# Substitutions in a minibinder against 6,7-dimethyl-8-ribityllumazine synthase

The target was 6,7-dimethyl-8-ribityllumazine synthase from Verrucomicrobiota.

Target sequence: MSRLSPEPSNIDGSDFRVAIVAARYNQIYVDGLLFGVQAALAKAGVLEEKIIIERVPGSNELPIAARLMAGKADFDAIVALGVIIAGGTKHFELVADSSNIGLQQVALELGIPVVNGVIVGDNEDLVKERCVGRIPKGAEFGQCALEMAQLRRDYR

Starting binder sequence: SDIDFDELSVDDQEEEVEEGLDELDELIEEKKEEGDEEADEYQLFLNAIRQMLADFKEEVDEDDEEIARQYFKIAAKPVKKLIERLEQ

Folding the sequences together gives this model.
Amino acid sequence: MSRLSPEPSNIDGSDFRVAIVAARYNQIYVDGLLFGVQAALAKAGVLEEKIIIERVPGSNELPIAARLMAGKADFDAIVALGVIIAGGTKHFELVADSSNIGLQQVALELGIPVVNGVIVGDNEDLVKERCVGRIPKGAEFGQCALEMAQLRRDYR
Amino acid sequence: SDIDFDELSVDDQEEEVEEGLDELDELIEEKKEEGDEEADEYQLFLNAIRQMLADFKEEVDEDDEEIARQYFKIAAKPVKKLIERLEQ
């Protein structure tokens, strides 16, 4: 399989349950990512009622929210969405590192794939293109969730 | 959640989404004229929604109405949210 092929042509998502946890910070960009994820999941047949979305204040809250959601339902994959734009200090790197570590811990502790959809950029133009531009990263995160959900089912 | 949207025919759902996109166009132009710093982001998001629907229409010629309804619902949510944000 080519890693450059974005379409989920061989994944039937009609039985999947997918959690999405999305930060409110940088909301227009995160909403662009969320739109892309939902479009990719719908294309694979994931039913709307099987896509559970929670909003949290910022990227630091994504790991705990994912953990809490996984305590209420059996999800095939979790997608975490956030946008961190550099503010001229190292603070943004610390937030990104903390979020990334937390998401990986949740995934490994629970055996549930967690797609890290936190976009970190040091300029707003790059973030715009990835989040709300012509080919947003949201669709790529959705495809990753589908592939990991299928992998998890294959080894359950 | 707009329960009336879910009860519409698929054709009416598409029309509602298109009308919302047209309203967004007008609101975004107003914000550009007012010098709103986020106007470019709204424009890009609107363009992304239109592109998704255009791509979907090429594929739906071979798909059933249920997937079409899901696509229109996915588009309708950000359209409604952006309109609400721009009217404030």

All structures and binding outcomes described here were computed predictions, not measurements.

## Round 1: E41G

E41G produced a large predicted loss relative to the starting design, which remained the current lead. In binder helix 2, E41 had rested against target I28, Y29 and K128, hydrogen bonding to Y29 and forming a salt bridge with K128. With glycine, the binder could not be placed reliably on the target. Glycine removes the side chain and also makes the backbone more flexible, so it may have loosened this part of the helix.

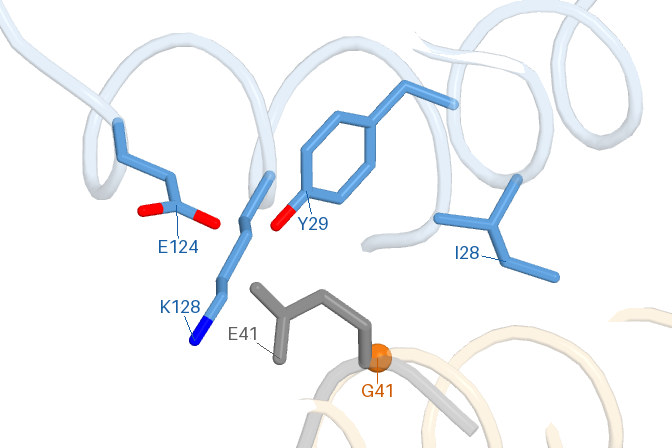
Binder E41G, with the old side chain in gray, the new residue in orange and target I28, Y29, E124 and K128 in blue. Dashes in these pictures mark polar contacts in a single prediction; some don't hold up in repeat predictions, and the text doesn't count them.

## Round 2: E59S

Predicted binding was much weaker with E59S. The salt bridge from binder E59, in helix 2, to target K43 became a hydrogen bond from serine. Binder M52 gained contact with target G36, but binder F45 lost target F35, and binder K81 lost its salt bridge to target D31. A short, neutral side chain was probably a poorer partner for the lysine, and the distant changes suggested a shift in how the binder sat.

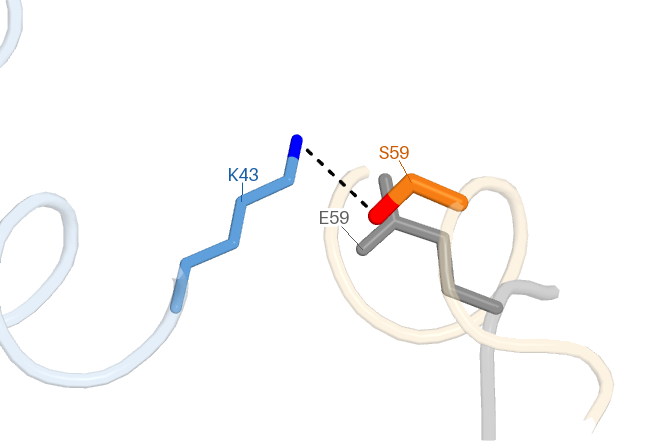
Binder substitution E59S beside target K43.

## Round 3: L44H/R85H

L44H/R85H was predicted to destabilize the complex severely. Binder L44, in helix 2, had lain against target K128 and V132, whereas binder R85, in helix 3, had only grazed target Q27. No dependable bound arrangement emerged for the variant. A polar histidine ring may have suited the valine and the lysine's hydrocarbon stem less well than leucine, although the two substitutions were not separated.

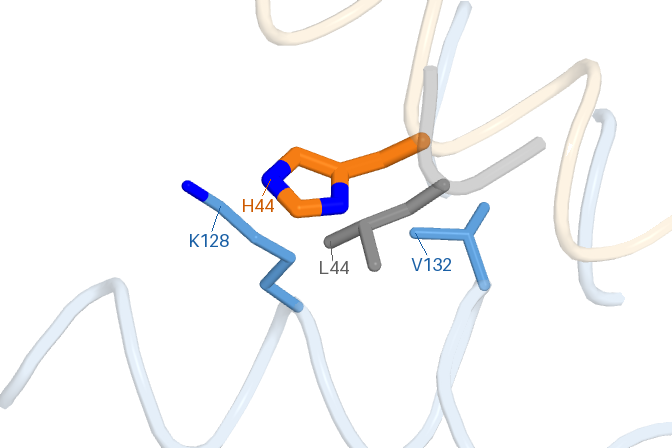
Binder substitution L44H with target K128 and V132.

## Round 4: I67E/K73R

The I67E/K73R variant was expected to be a far weaker binder. Both positions lay in binder helix 3, where I67 had made no persistent target contact and K73 had packed against target E48 and paired with its charge. The variant's position on the target was uncertain. Arginine preserved the positive charge, so the earlier contacts offered no clear explanation, and neither substitution could be singled out.

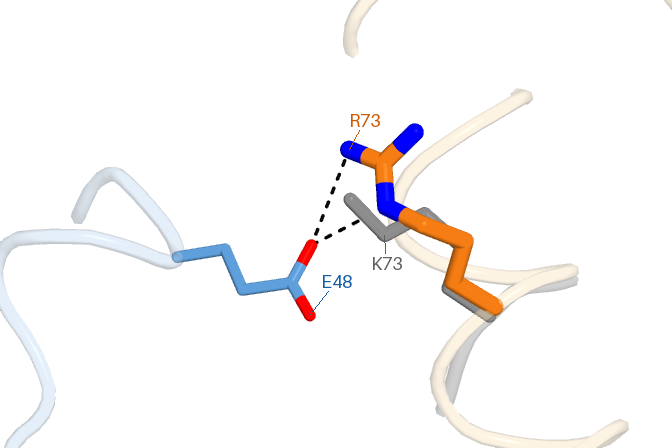
Binder substitution K73R next to target E48.

## Round 5: K81M

K81M gave a predicted gain and became the current lead. In binder helix 3, K81 had formed a salt bridge with target D31 while sitting near the like charge of target R55. Methionine packed against D31 instead. Relief of the repulsion, together with the new packing, may have outweighed the lost ion pair, suggesting that a salt bridge should be judged along with the charges around it.

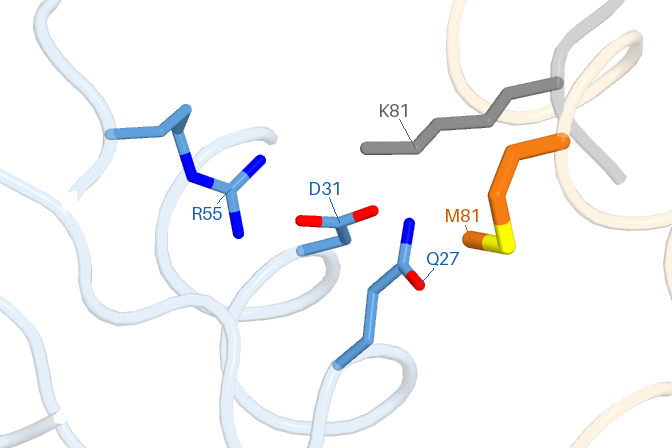
Binder substitution K81M among target Q27, D31 and R55.

## Round 6: M52L

With M52L, predicted binding was weaker than for the current lead. Leucine, like methionine, contacted target F35 from binder helix 2, but binder L82 lost its contact with target I28. The local contacts did not explain the result. One possibility was that the shorter, branched leucine fitted the aromatic ring less comfortably.

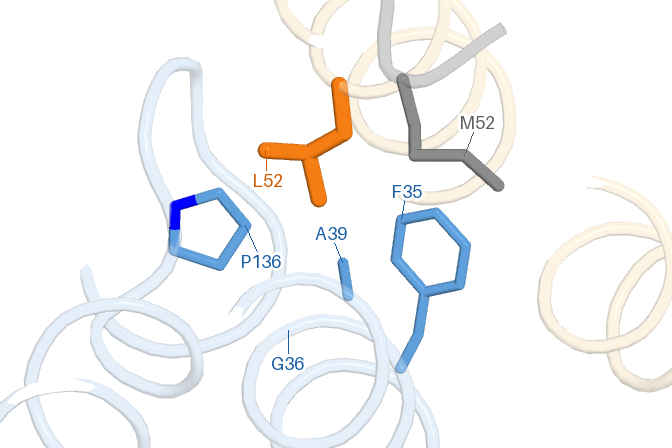
Binder substitution M52L with target F35, G36, A39 and P136.

## Round 7: E41N

E41N was predicted to destabilize the complex and was not kept. Asparagine preserved the hydrogen bond to target Y29 and the contact with target K128, and it removed a like-charge pairing with target E124. However, it no longer packed against Y29, binder E38 now lay close to target E124, and binder L82 lost target I28. Reduced packing and asparagine's low helix propensity, a weakness shared with glycine, may both have contributed.

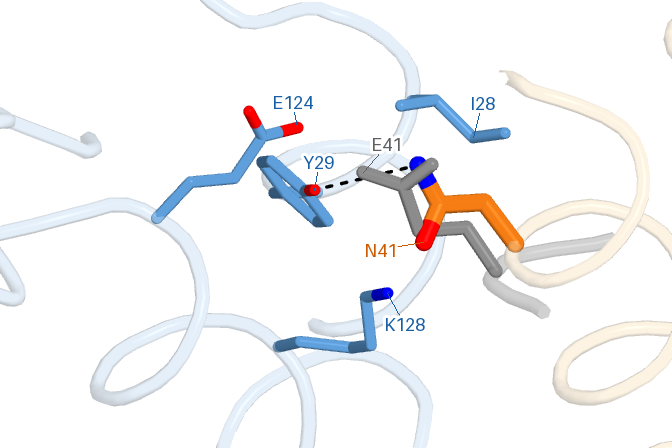
Binder substitution E41N near target I28, Y29, E124 and K128.

## Round 8: M81I/R85L

A large predicted loss followed M81I/R85L. In binder helix 3, M81 had rested on target D31, and R85 had brushed target Q27 and I28. The variant could not be positioned with confidence, leaving its contacts unknown. The β-branched isoleucine may have lacked methionine's reach, or leucine may have been a poor neighbor for the polar Q27; the paired change could not distinguish these possibilities.

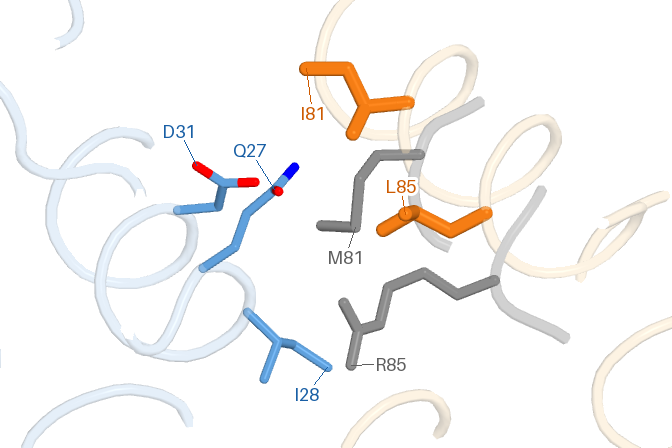
Binder substitutions M81I/R85L with target Q27, I28 and D31.

## Round 9: D40N/Y71F

D40N/Y71F made predicted binding much weaker. Binder position 40, in helix 2, lost its marginal contact with target K128, while the ring at position 71, in helix 3, moved from target A42 to A39. Binder K77 gained a salt bridge to target E48, but binder L44, Q70 and L82 lost their packing against target G133, A42 and I28, respectively. Removing a charge and a hydroxyl together thus appeared to disturb much of the interface, though their individual effects were unresolved.

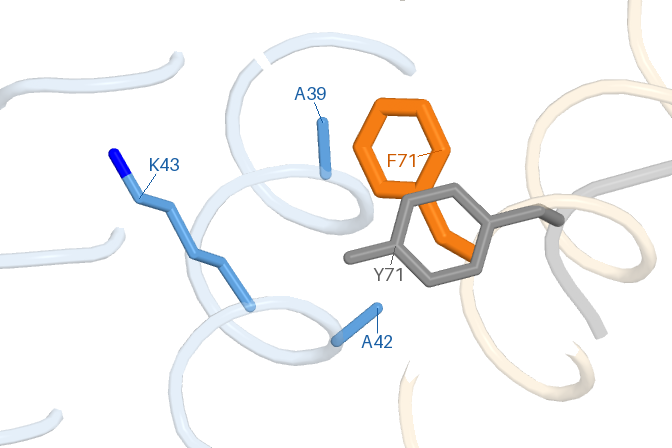
Binder substitution Y71F beside target A39, A42 and K43.

## Round 10: Q70L

Q70L was expected to yield a much weaker binder. From binder helix 3, Q70 had contacted target A42 and E48 and hydrogen bonded to the backbone of target V46, in a loop. Leucine retained only the A42 contact, and binder L44 lost target G133. The leucine side chain cannot form hydrogen bonds, which probably made it a poor match for this stretch of backbone.

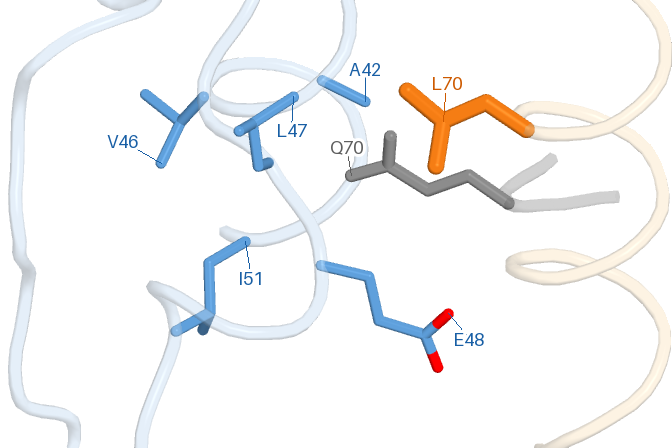
Binder substitution Q70L with target A42, V46, L47, E48 and I51.

## Round 11: A48M/M52F

A48M/M52F was predicted to stabilize the complex, and both substitutions joined K81M in the current lead. In binder helix 2, A48 had scarcely reached target F35, whereas methionine contacted both F35 and V132. Binder F52 kept the contact with target F35 and added A39, although binder L44 lost target G133. The larger nonpolar side chains probably covered this hydrophobic surface more fully, but the credit belonged to the pair.

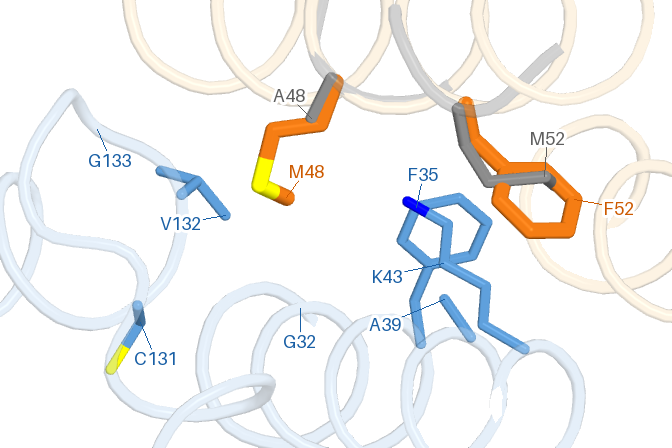
Binder substitutions A48M/M52F with target residues including F35, A39, V132 and G133.

## Round 12: F45I/F52Q

F45I/F52Q brought a large predicted loss against the current lead. In binder helix 2, F45 had spanned target D31, G32, F35 and V132, but isoleucine reached only I28 and V132. Binder Q52 kept target F35 and lost A39. Binder M48 and F56 made new contacts, while the salt bridge from binder D40 to target K128 and the hydrogen bond from binder Q70 to target V46 disappeared. Removing both aromatic rings probably degraded the fit around target F35, with neither change isolated as the cause.

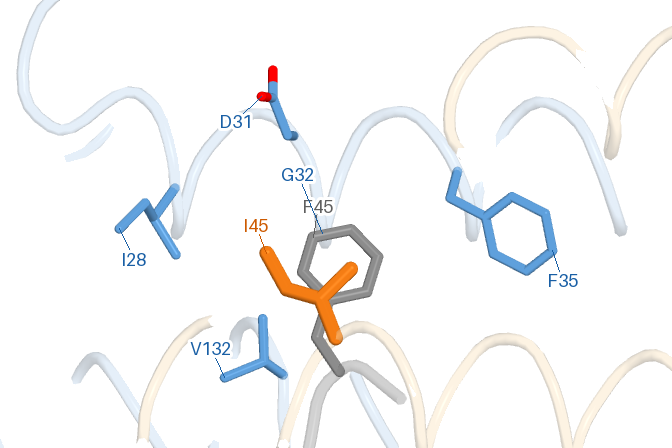
Binder substitution F45I among target I28, D31, G32, F35 and V132.

## Round 13: E58A/Q70S

Predicted binding was stronger with E58A/Q70S, and both were carried forward. Binder position 58, in helix 2, had no sustained target contact before or after. At binder position 70, serine exchanged glutamine's contacts for packing against target L47 and a hydrogen bond to the backbone of target E48. Binder F52, D55 and E66 gained contacts with target A42, K43 and L47, respectively, while binder K73 lost its salt bridge to target E48. The small serine may have allowed a closer approach, although helix-favoring alanine could also have contributed.

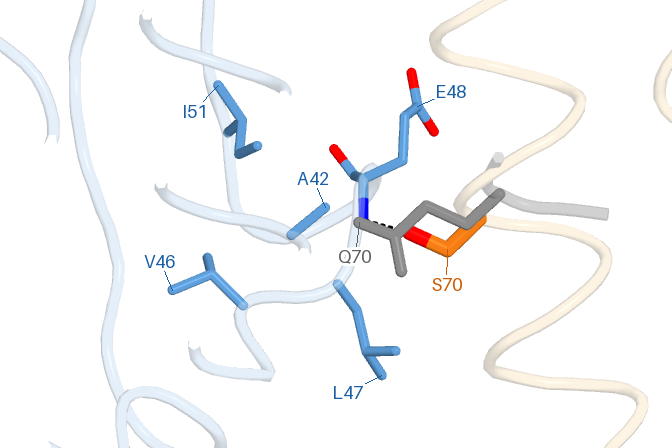
Binder substitution Q70S near target A42, V46, L47, E48 and I51.

## Round 14: I74E/L82V

I74E/L82V was predicted to destabilize the complex greatly. In binder helix 3, I74 had packed against target F35, Q38 and E48. Glutamate hydrogen bonded to Q38 but left F35 and placed a negative charge beside E48. Binder position 82 lost its faint contact with target I28. Binder R85 gained a salt bridge to target D31, while binder F45 and S70 lost target V132 and L47, respectively. Lost nonpolar packing and charge repulsion were plausible causes, though L82V could not be excluded.

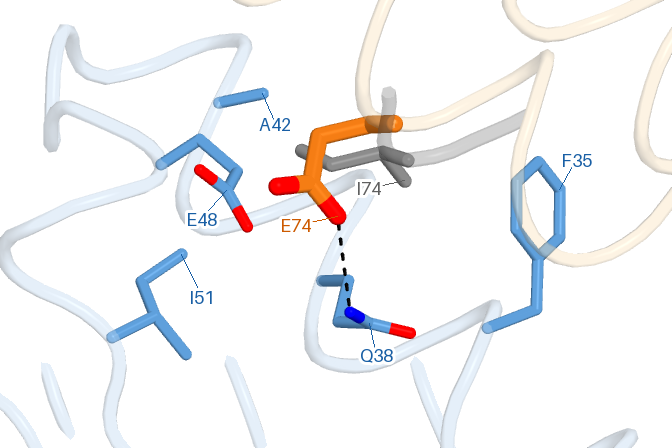
Binder substitution I74E with target F35, Q38, A42, E48 and I51.

## Round 15: E41A/Y42K

E41A/Y42K left predicted binding essentially unchanged, and the current lead was retained. Binder A41 still contacted target Y29 and K128, shedding both the hydrogen bond to Y29 and the like charge near target E124. Binder K42 lay against target I28, as tyrosine had, and binder M48 gained target G32. Unless the two substitutions offset each other, packing and helix propensity appeared to matter more at position 41 than the hydrogen bond.

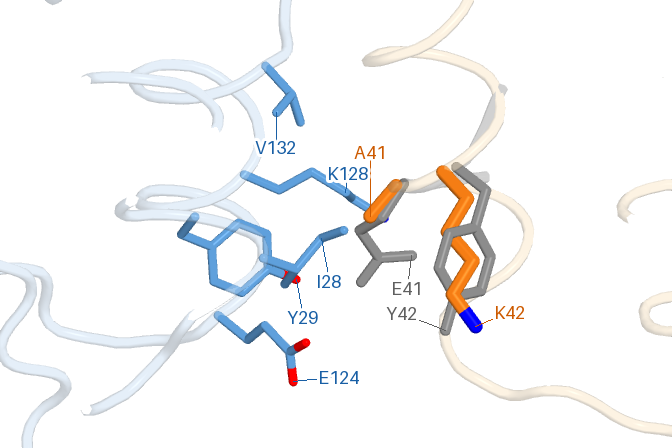
Binder substitutions E41A/Y42K with target I28, Y29, E124, K128 and V132.

## Round 16: S70K

The S70K variant was expected to be a far weaker binder. Lysine packed against target A42 and bonded to its backbone, giving up serine's interactions with target L47 and E48. Binder K73 recovered its salt bridge to target E48, but binder F52, D55 and E66 lost the contacts gained in round 13. That reversal supported the inference that a small residue at position 70 let its neighbors approach the target.

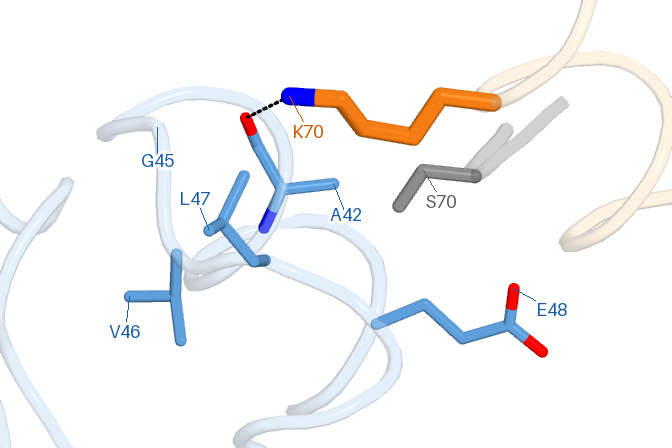
Binder substitution S70K beside target A42, G45, V46, L47 and E48.

## Round 17: D36N

D36N made no appreciable difference to predicted binding and was not adopted. Position 36 lay in a binder loop, where neither aspartate nor asparagine maintained contact with the target. Its charge therefore seemed to matter little to the interface.

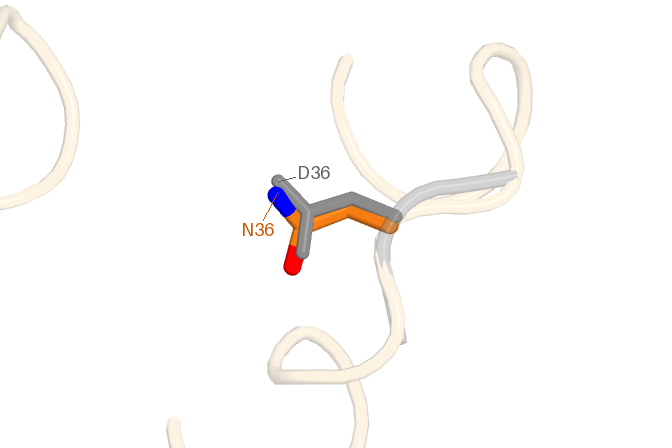
Binder substitution D36N, with no target residue near enough to be drawn.

## Round 18: E41A/I74E

E41A/I74E resulted in a large predicted loss. Binder A41 touched only target Y29, and binder E74 contacted target A42 in place of F35, Q38 and E48. Binder F45, M48 and K73 gained interactions, but F52, D55 and E66 again lost those acquired in round 13. Because E41A had been tolerated alongside Y42K and both I74E variants had fared badly, I74E was the likelier cause, although it was never tested alone.

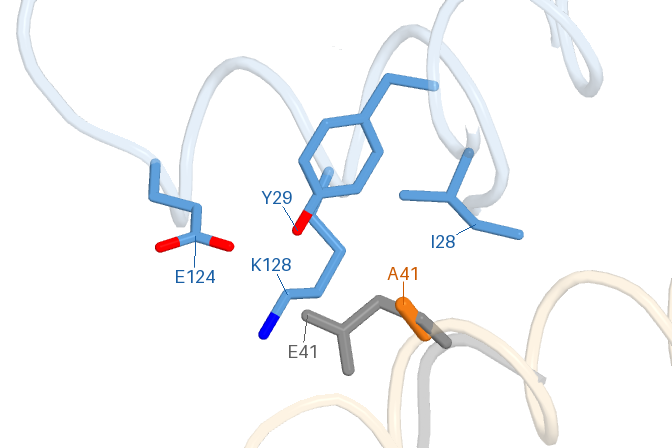
Binder substitution E41A with target I28, Y29, E124 and K128.

## The final design and what the predictions favored

The best design was that of round 13, carrying A48M/M52F/E58A/Q70S/K81M. Its interface was modelled with confidence, and its predicted binding was much stronger than that of the starting design.

Final binder sequence: SDIDFDELSVDDQEEEVEEGLDELDELIEEKKEEGDEEADEYQLFLNMIRQFLADFKAEVDEDDEEIARSYFKIAAKPVKMLIERLEQ

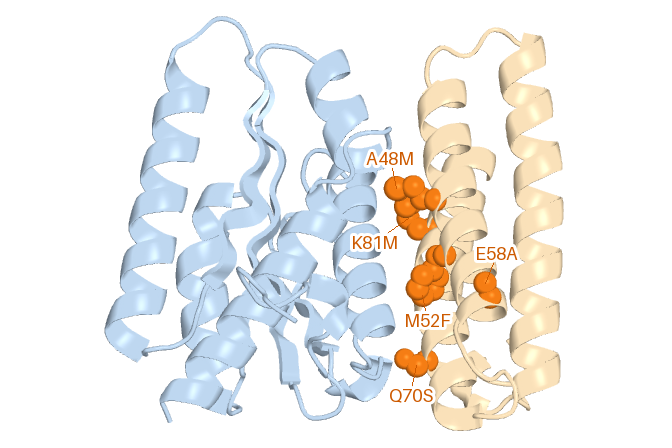
The whole final complex, with the target in pale blue, the binder in pale orange and side chains that differ from the start as orange spheres.

The predictions favored broad nonpolar coverage of target F35 and its neighbors A39 and V132. Binder L44, F45, M48, I49 and F52 supplied it from helix 2, and I74 and P78 from helix 3. Methionine at 48 together with phenylalanine at 52 was preferred, whereas paired substitutions that put polar or charged residues at 44, 52 or 74 all gave large predicted losses.

Around this patch, the predictions favored a small hydrogen-bonding residue at binder position 70, facing target L47 and the E48 backbone, and disfavored leucine and lysine there. At binder position 81, near target D31 and R55, neutral methionine was preferred to lysine. Acidic partners appeared to suit the target's lysines: glutamate outperformed serine at binder position 59, and in the final complex binder D55 and D40 paired with target K43 and K128, respectively. Beside target Y29, binder position 41 appeared to need a helix-forming residue able to pack against the ring, with glutamate retained, alanine tolerated alongside Y42K, and asparagine and especially glycine best avoided.